# Tuning a nanobody against an anti-sigma factor antagonist

The target is an anti-sigma factor antagonist from Pseudonocardiaceae.

Target sequence: MELVITADRSDDAVIVRAKGEVDLGTVAQLTSALDAACDEASPPLAVVADLGGVTFLASSGLSALVRAHERCEDAGTPLRVIVGNRAVLRGFEVTGLDKLLDIREGE

Starting nanobody, numbered sequentially along the chain: QVQLVESGGGMVQPGGSLRLSCAASGFITSYGFSSWVRRAPGKGPEWVSTILSRSGRTSYAESVEGRFTISRDNAKNTLYLQMNSLKPEDTALYYCAKIVIDDDGSTDDYWGQGTQVTVSS

Modelled complex:
Amino acid sequence: MELVITADRSDDAVIVRAKGEVDLGTVAQLTSALDAACDEASPPLAVVADLGGVTFLASSGLSALVRAHERCEDAGTPLRVIVGNRAVLRGFEVTGLDKLLDIREGE
Amino acid sequence: QVQLVESGGGMVQPGGSLRLSCAASGFITSYGFSSWVRRAPGKGPEWVSTILSRSGRTSYAESVEGRFTISRDNAKNTLYLQMNSLKPEDTALYYCAKIVIDDDGSTDDYWGQGTQVTVSS
């Protein structure tokens, strides 16, 4: 099981990029990076969770994104989630989270 | 330890109402989301509604929007589904589900046993 997390910064956002699989064995890395990004981003910066490289997103990963969403919302910071394939997007759809989080397809 | 117990199901005529409850035992952290999912006879699971644990924002499947309302009483650790204008196609076993992340980054999934709703004349 491998998950690689990198952080980046643009003019408008703190960016967390994930590549690999998000499951119970790896999700702590994603949660930690998103927590750090929410702490770093002061308004007007957004946090971007770029899941474009994620090939599998288990229910634990969905919960991590909800945690980040609500943590960022408490800080006044918008969260945007970028997905790179239909299977990952489907995970948000079958839980109704696509209606609650800002989910975008890549590019 | 968290356990979820659904209640409030039963038989009702079309157009009737029921209120489902999902009581949680134990402490649940403030992050995550809760959902109602149903399984009709001969069908796979169908998502019904979701509420975010902290903000309380809600979403609904198109088939139930305007008729069902999800809500939560945080003081009682209880999730509700108010079902109005019930139709025969709402007949199903209804489950509550709760997914939370603890402060140490671990995740837990919680599911109840289901409560039967039957809508028939």

Every structure and binding effect described here is computed rather than measured.

## The three CDR loops

How does Y31S rate as a change to the binder? Most likely neutral, according to the prediction. In CDR1, Tyr31 rests against the target's Arg67 and Glu70, while the much shorter serine finds no lasting partner. The ring seems to contribute little despite touching the target, and the starting design remains the parent sequence, the one that mutants are built on and compared with.

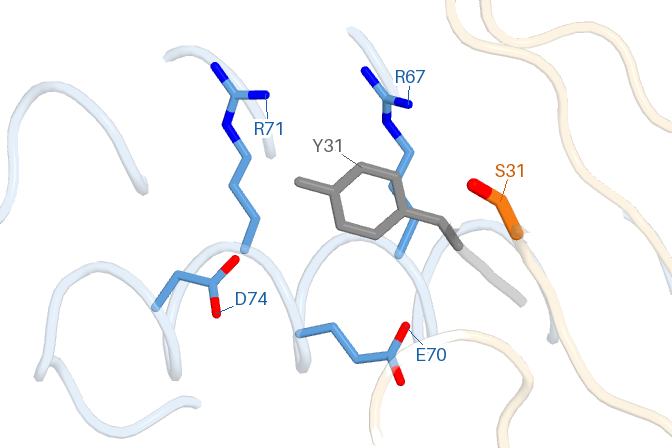
Y31S beside target Arg67, Glu70, Arg71 and Asp74, with the old side chain in gray, the new one in orange and target residues in blue. The close-ups each come from a single predicted structure, whose polar contacts are dashed; the text counts only contacts that most of the models share.

How does S106N alter the interaction between binder and target? The predicted interaction is enhanced. Neither serine nor asparagine at this CDR3 position keeps a steady hold on the target, so the contacts do not explain the gain. Asn106 joins the parent sequence.

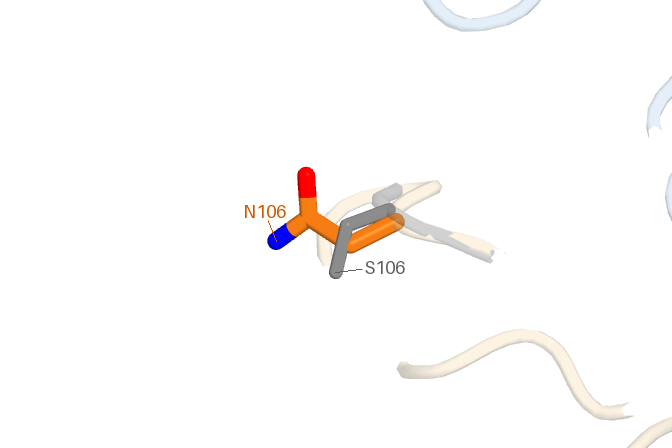
S106N, with no target residue near enough to be drawn.

Are R54Y and V100I together expected to enhance or reduce affinity? They are expected to reduce it. In CDR2, Arg54 forms a salt bridge with target Asp74, lies against target Glu70 and hydrogen bonds to that glutamate through its backbone. Tyrosine keeps the Glu70 contacts, but meets Asp74 with packing and a hydrogen bond instead of an opposite charge. In CDR3, Val100 only grazes target Ser63, and isoleucine makes no steady contact.

Losing a positive charge beside an acidic patch is a plausible cause, although the two mutations cannot be judged separately. Neither is kept.

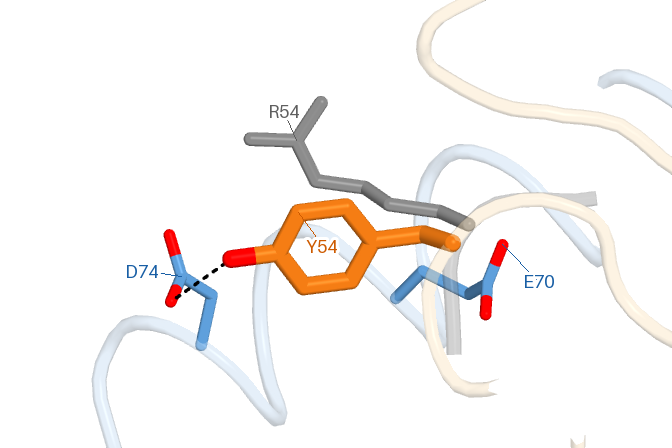
R54Y next to target Glu70 and Asp74.

If you tried L52K, what would you anticipate for binding? The prediction is a steep decline. Leu52, in CDR2, nestles against the target's Val66, Glu70 and Leu100. The lysine mutant cannot be placed reliably on the target, so its contacts are unknown. A likely difficulty is that a charged amine would have to shed water to sit beside valine and leucine. The parent sequence keeps Leu52.

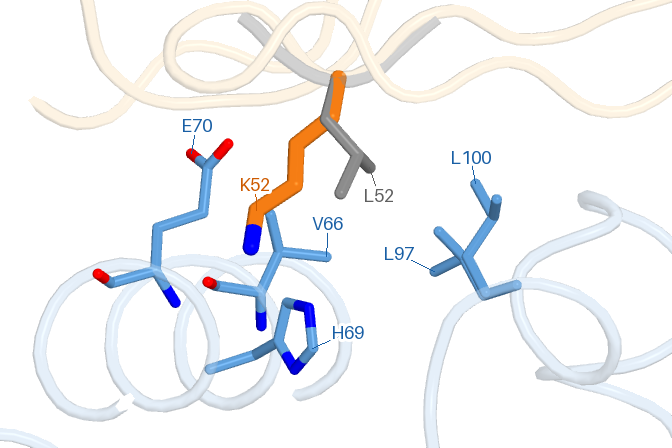
L52K laid onto the earlier design's pose, among target Val66, His69, Glu70, Leu97 and Leu100.

## Around target Ser60 and Val66

Is T107A predicted to strengthen or weaken binding? It is predicted to strengthen it. This CDR3 residue sits against target Ser60 both before and after the mutation, so no new partner accounts for the gain. Perhaps alanine fits more easily than the branched threonine, or avoids burying a hydroxyl group. Ala107 is carried forward alongside Asn106.

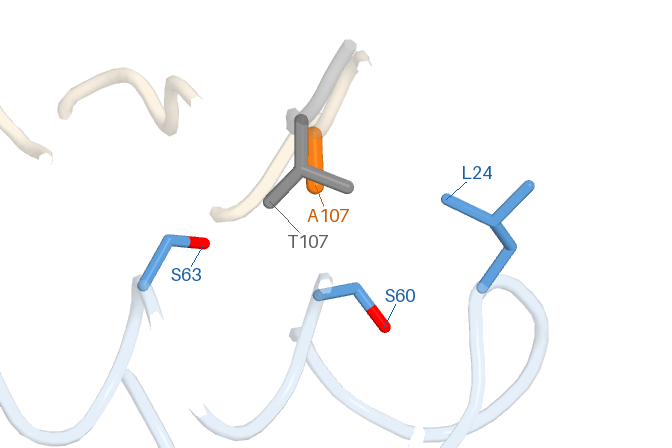
T107A near target Leu24, Ser60 and Ser63.

Would the A107F mutant bind less well than the parent sequence? Yes, the modelled binding is weaker. Where alanine touches only target Ser60, phenylalanine also reaches target Leu24, Ser59 and Ser63, and the backbone of binder Asp102 picks up a hydrogen bond to target Arg67. However, target Ser59 loses both its packing with binder Ile99 and its hydrogen bond with binder Asp109.

The ring appears to make room for itself at its neighbours' expense, which shows how a residue can touch more of the target without helping. Ala107 stays.

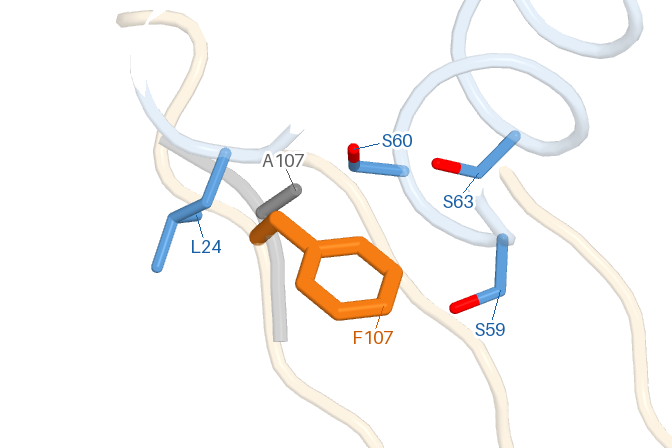
A107F with target Leu24, Ser59, Ser60 and Ser63.

How does L52Q rate as a change to predicted binding? Very harmful, most likely. Leucine's contacts with target Val66, Glu70 and Leu100 give way to a complex too uncertain to interpret. Because glutamine is uncharged, charge alone is unlikely to explain what happens with lysine. The simpler inference is that this spot suits a hydrophobic side chain of leucine's shape, and the mutation is dropped.

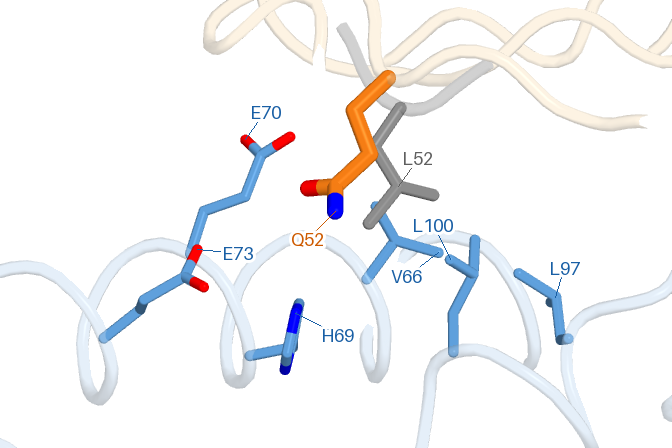
L52Q among target Val66, His69, Glu70, Glu73, Leu97 and Leu100.

## CDR3 and the target helices

How do I99F and G105Y together alter the interaction? The computed interaction is enhanced. Both lie in CDR3, where Phe99 leans on target Ser59 just as isoleucine does. Gly105 merely skims target Val27, Ala28 and Thr31, whereas Tyr105 lies along Ala28, Thr31, Ser32 and Asp35 of that helix and hydrogen bonds to Asp35. Binder Ile101 also gains contact with target Thr31.

Tyrosine offers a broad ring to cover the helix and a hydroxyl suited to a carboxylate. That makes it the more visible explanation, but the gain belongs to the pair, and both mutations enter the parent sequence.

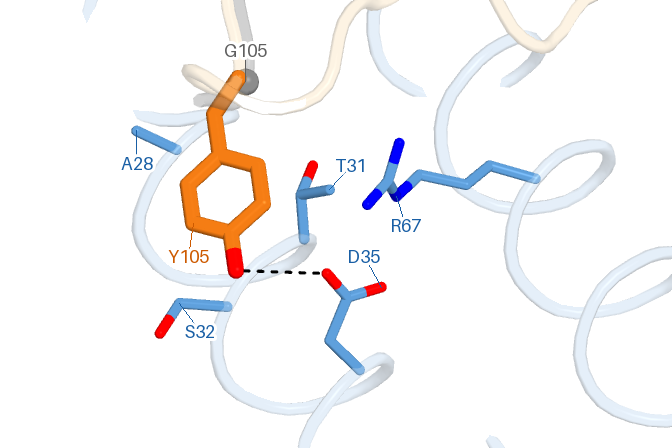
G105Y with target Ala28, Thr31, Ser32, Asp35 and Arg67.

Is the combination of L52H and I101H expected to enhance or reduce affinity? It is expected to reduce it sharply. In CDR2, His52 still touches target Leu100 and hydrogen bonds to target Glu70, but lacks leucine's packing against Val66 and Glu70. In CDR3, Ile101 contacts target Thr31, Ser63, Ala64 and Arg67, while His101 shifts to Val66, Arg67 and Glu70, also hydrogen bonding to the glutamate.

The changes spread. Binder Tyr31 loses target Arg67, Glu70 and Arg71, while binder Ser35, Pro45 and Phe99 gain contacts with the target's Thr95 backbone, Val94 and Leu62, respectively. The decline fits the other polar replacements of Leu52, though I101H may share the blame. Both mutations are discarded.

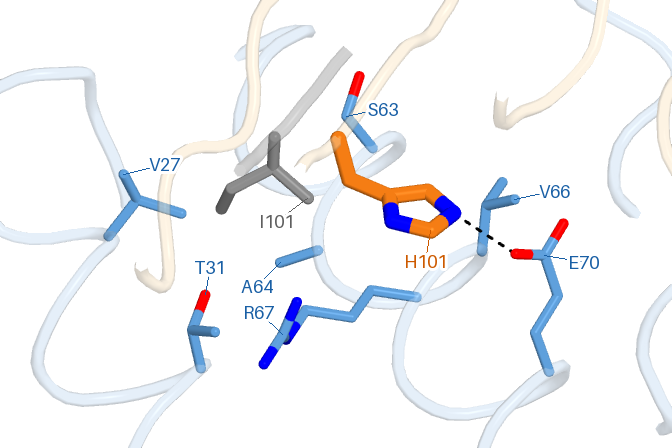
I101H surrounded by target Val27, Thr31, Ser63, Ala64, Val66, Arg67 and Glu70.

## CDR2 and CDR1 beside target Glu70 and Glu73

What would you anticipate for binding if you tried R57S? Essentially no change is predicted. Arg57 in CDR2 forms a salt bridge with target Glu73, and serine trades it for a faint touch on target Leu100. A salt bridge can be worth little when water satisfies both charges nearly as well, which may be the case here. The parent sequence retains Arg57.

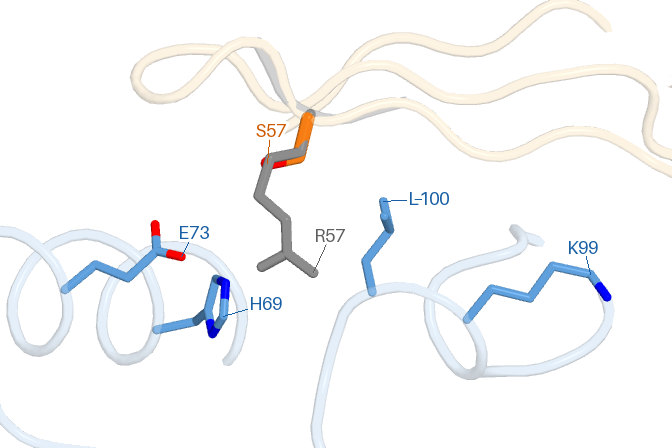
R57S near target His69, Glu73, Lys99 and Leu100.

Is G56N predicted to strengthen or weaken binding? Neither, as predicted binding stays about the same. Gly56 in CDR2 brushes target Glu70, while asparagine has no stable partner, and neighbouring binder Ser55 loses a hydrogen bond to that glutamate. The interface seems to absorb this small loss, but the mutation is not adopted.

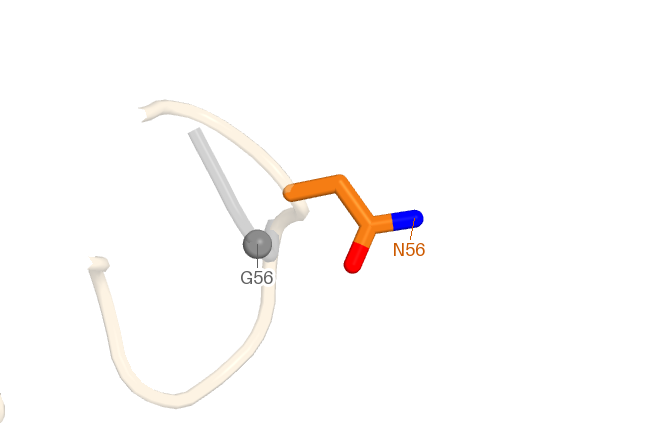
G56N, with no target residue within drawing distance.

Would the G32F mutant bind less well than the parent sequence? No, it is expected to bind about as well. Gly32 in CDR1 has glancing contact with target Val66 and Glu70, and even the large phenylalanine only grazes Val66. Elsewhere, binder Tyr31 gains a hydrogen bond to target Asp74, binder Arg54 settles against the same aspartate, and binder Ile101 reaches target Val27. These additions bring no clear benefit, so Gly32 stays.

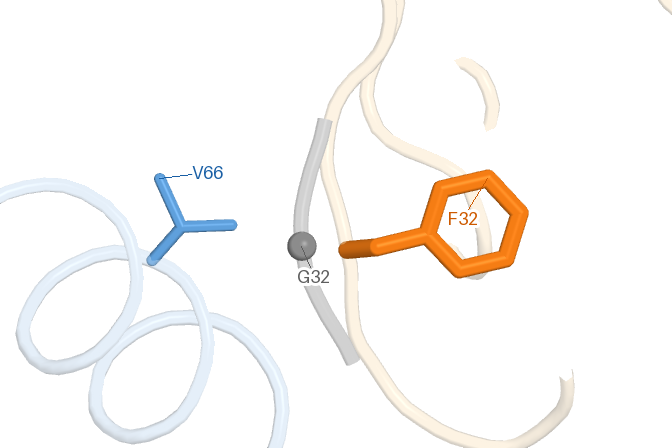
G32F beside target Val66.

How does Y31A rate as a change to the binder? The prediction makes it most likely neutral. In the current parent sequence, Tyr31 lies across target Arg67, Glu70 and Arg71, and alanine holds on to none of them. With serine giving the same outcome, this CDR1 ring looks dispensable. Removing it offers no advantage either, and it remains.

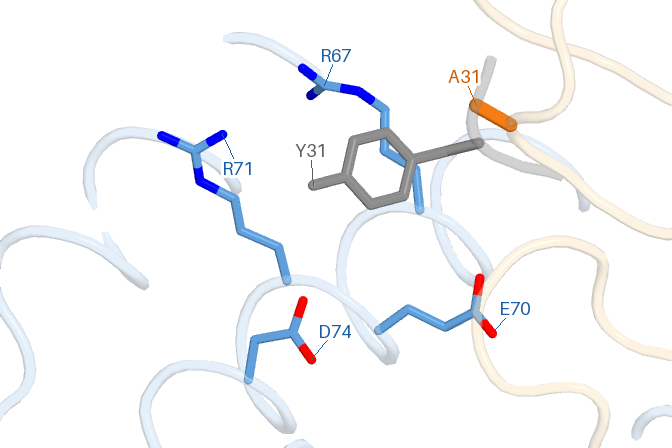
Y31A with target Arg67, Glu70, Arg71 and Asp74.

## Loop residues near the target's acidic side chains

How does Y105W alter the interaction with the target? It leaves the modelled interaction essentially unaltered. Like tyrosine, tryptophan at this CDR3 position covers target Ala28, Thr31 and Ser32 and hydrogen bonds to Asp35, although it no longer packs against the aspartate. Both side chains combine a flat aromatic surface with a hydrogen bond donor, which probably lets them do the same job. The parent sequence keeps Tyr105.

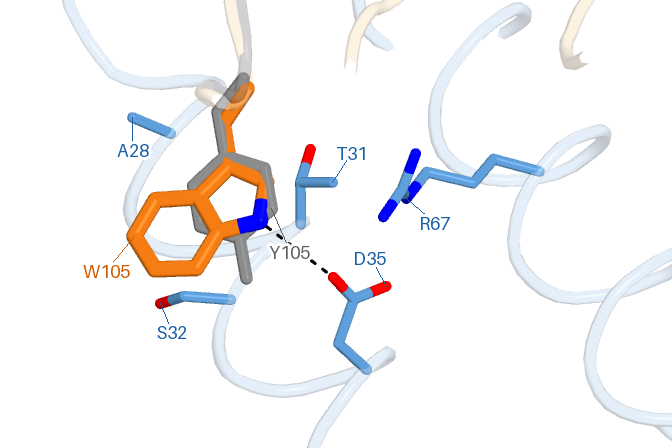
Y105W with target Ala28, Thr31, Ser32, Asp35 and Arg67.

Is S53R expected to enhance or reduce affinity? It is expected to do neither. Ser53 in CDR2 makes only marginal contact with target Glu70, and the same is true of arginine. Placing a positive charge near a glutamate does not guarantee a salt bridge, and none appears here. Ser53 is retained.

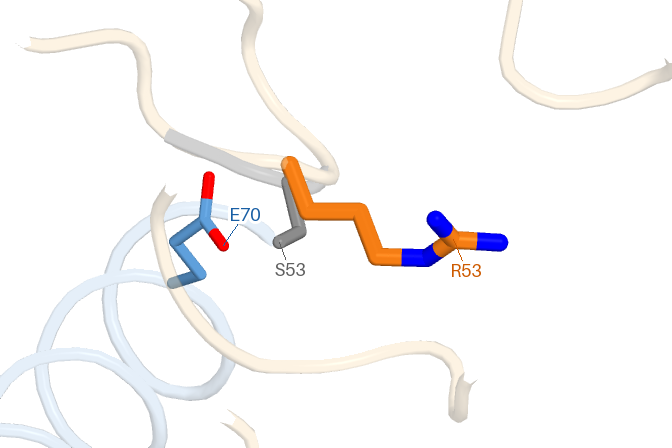
S53R next to target Glu70.

If you tried T29S and R57G together, what would you anticipate? Predicted binding hardly moves. Position 29 in CDR1 has no lasting target contact as either threonine or serine. In CDR2, glycine gives up Arg57's salt bridge with target Glu73 and just brushes target Leu100. This echoes R57S and supports the idea that the bridge is optional. Neither mutation is carried forward.

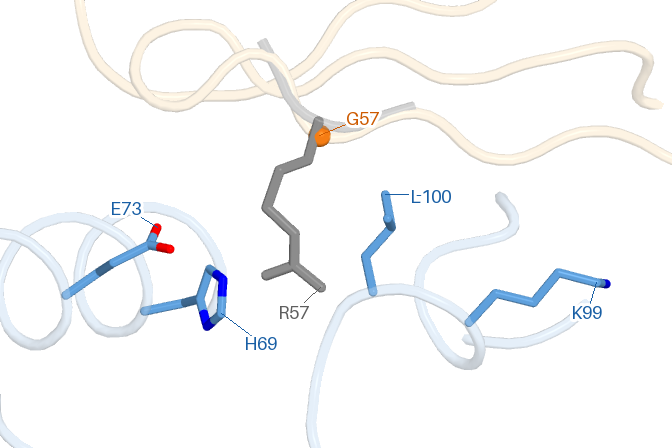
R57G near target His69, Glu73, Lys99 and Leu100.

Is R57Y predicted to strengthen or weaken binding? Neither, since it comes out about level with the parent sequence. Tyrosine replaces the salt bridge to target Glu73 with a hydrogen bond and packing against the same residue. Arginine, serine, glycine and tyrosine all fare alike, suggesting that binder position 57 makes few demands on size or charge. Arg57 stays.

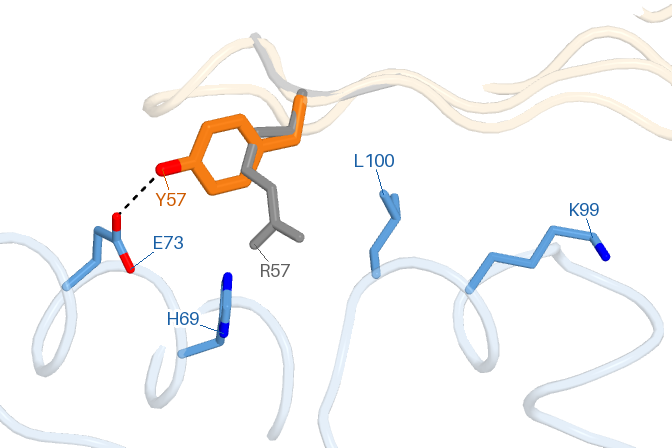
R57Y near target His69, Glu73, Lys99 and Leu100.

## The whole interface

The best design carries I99F, G105Y, S106N and T107A, all in CDR3. It is predicted to bind far better than the starting nanobody, and its interface is modelled with confidence.

Final sequence: QVQLVESGGGMVQPGGSLRLSCAASGFITSYGFSSWVRRAPGKGPEWVSTILSRSGRTSYAESVEGRFTISRDNAKNTLYLQMNSLKPEDTALYYCAKFVIDDDYNADDYWGQGTQVTVSS

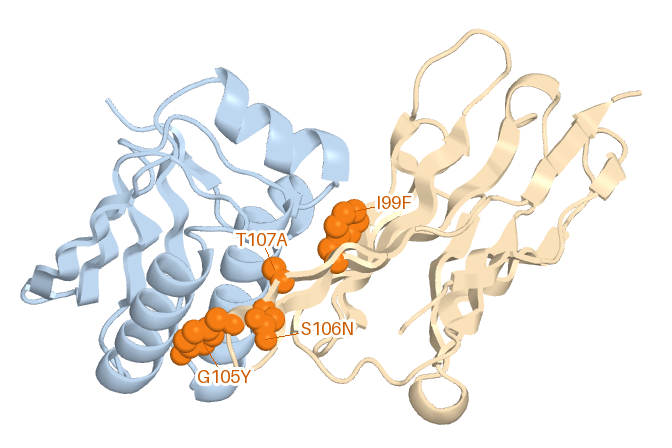
The final complex, with the target in pale blue, the binder in pale orange and the side chains that differ from the start as orange spheres.

The predictions favor a binder that meets the target's nonpolar patch with hydrophobic side chains. Binder Leu52, against target Val66 and Leu100, is the clearest case, since every mutant that puts a polar or charged residue there fares far worse. Nearby, binder Phe33 covers target Leu62, Val66, Thr95 and Leu97. The binder's framework Trp47 and CDR2 Thr50 hydrogen bond to the backbone of target Thr95, and binder Ser59 does the same at target Gly96. These neighbours are never mutated, so the case for keeping them rests on the modelled structure alone.

In CDR3, the predictions favor an aromatic hydrogen bond donor at position 105, either tyrosine or tryptophan, facing target Ala28 to Asp35 and accompanied by Phe99. They also favor a small residue at 107 against target Ser60, and asparagine at 106 for reasons the contacts do not reveal. Binder Ile101, Asp102 and Asp103 gather around target Arg67, supplying packing, a backbone hydrogen bond and a salt bridge, respectively. Keeping Ile101 looks prudent, as does keeping CDR2's positive Arg54 opposite target Asp74, although the evidence for each comes from a double mutant.

Binder positions 29, 31, 32, 53, 56 and 57 accept the replacements tried with no clear gain or loss. What the predictions warn against is a polar side chain at 52, a bulky ring at 107, and the assumption that extra contacts must make a better design.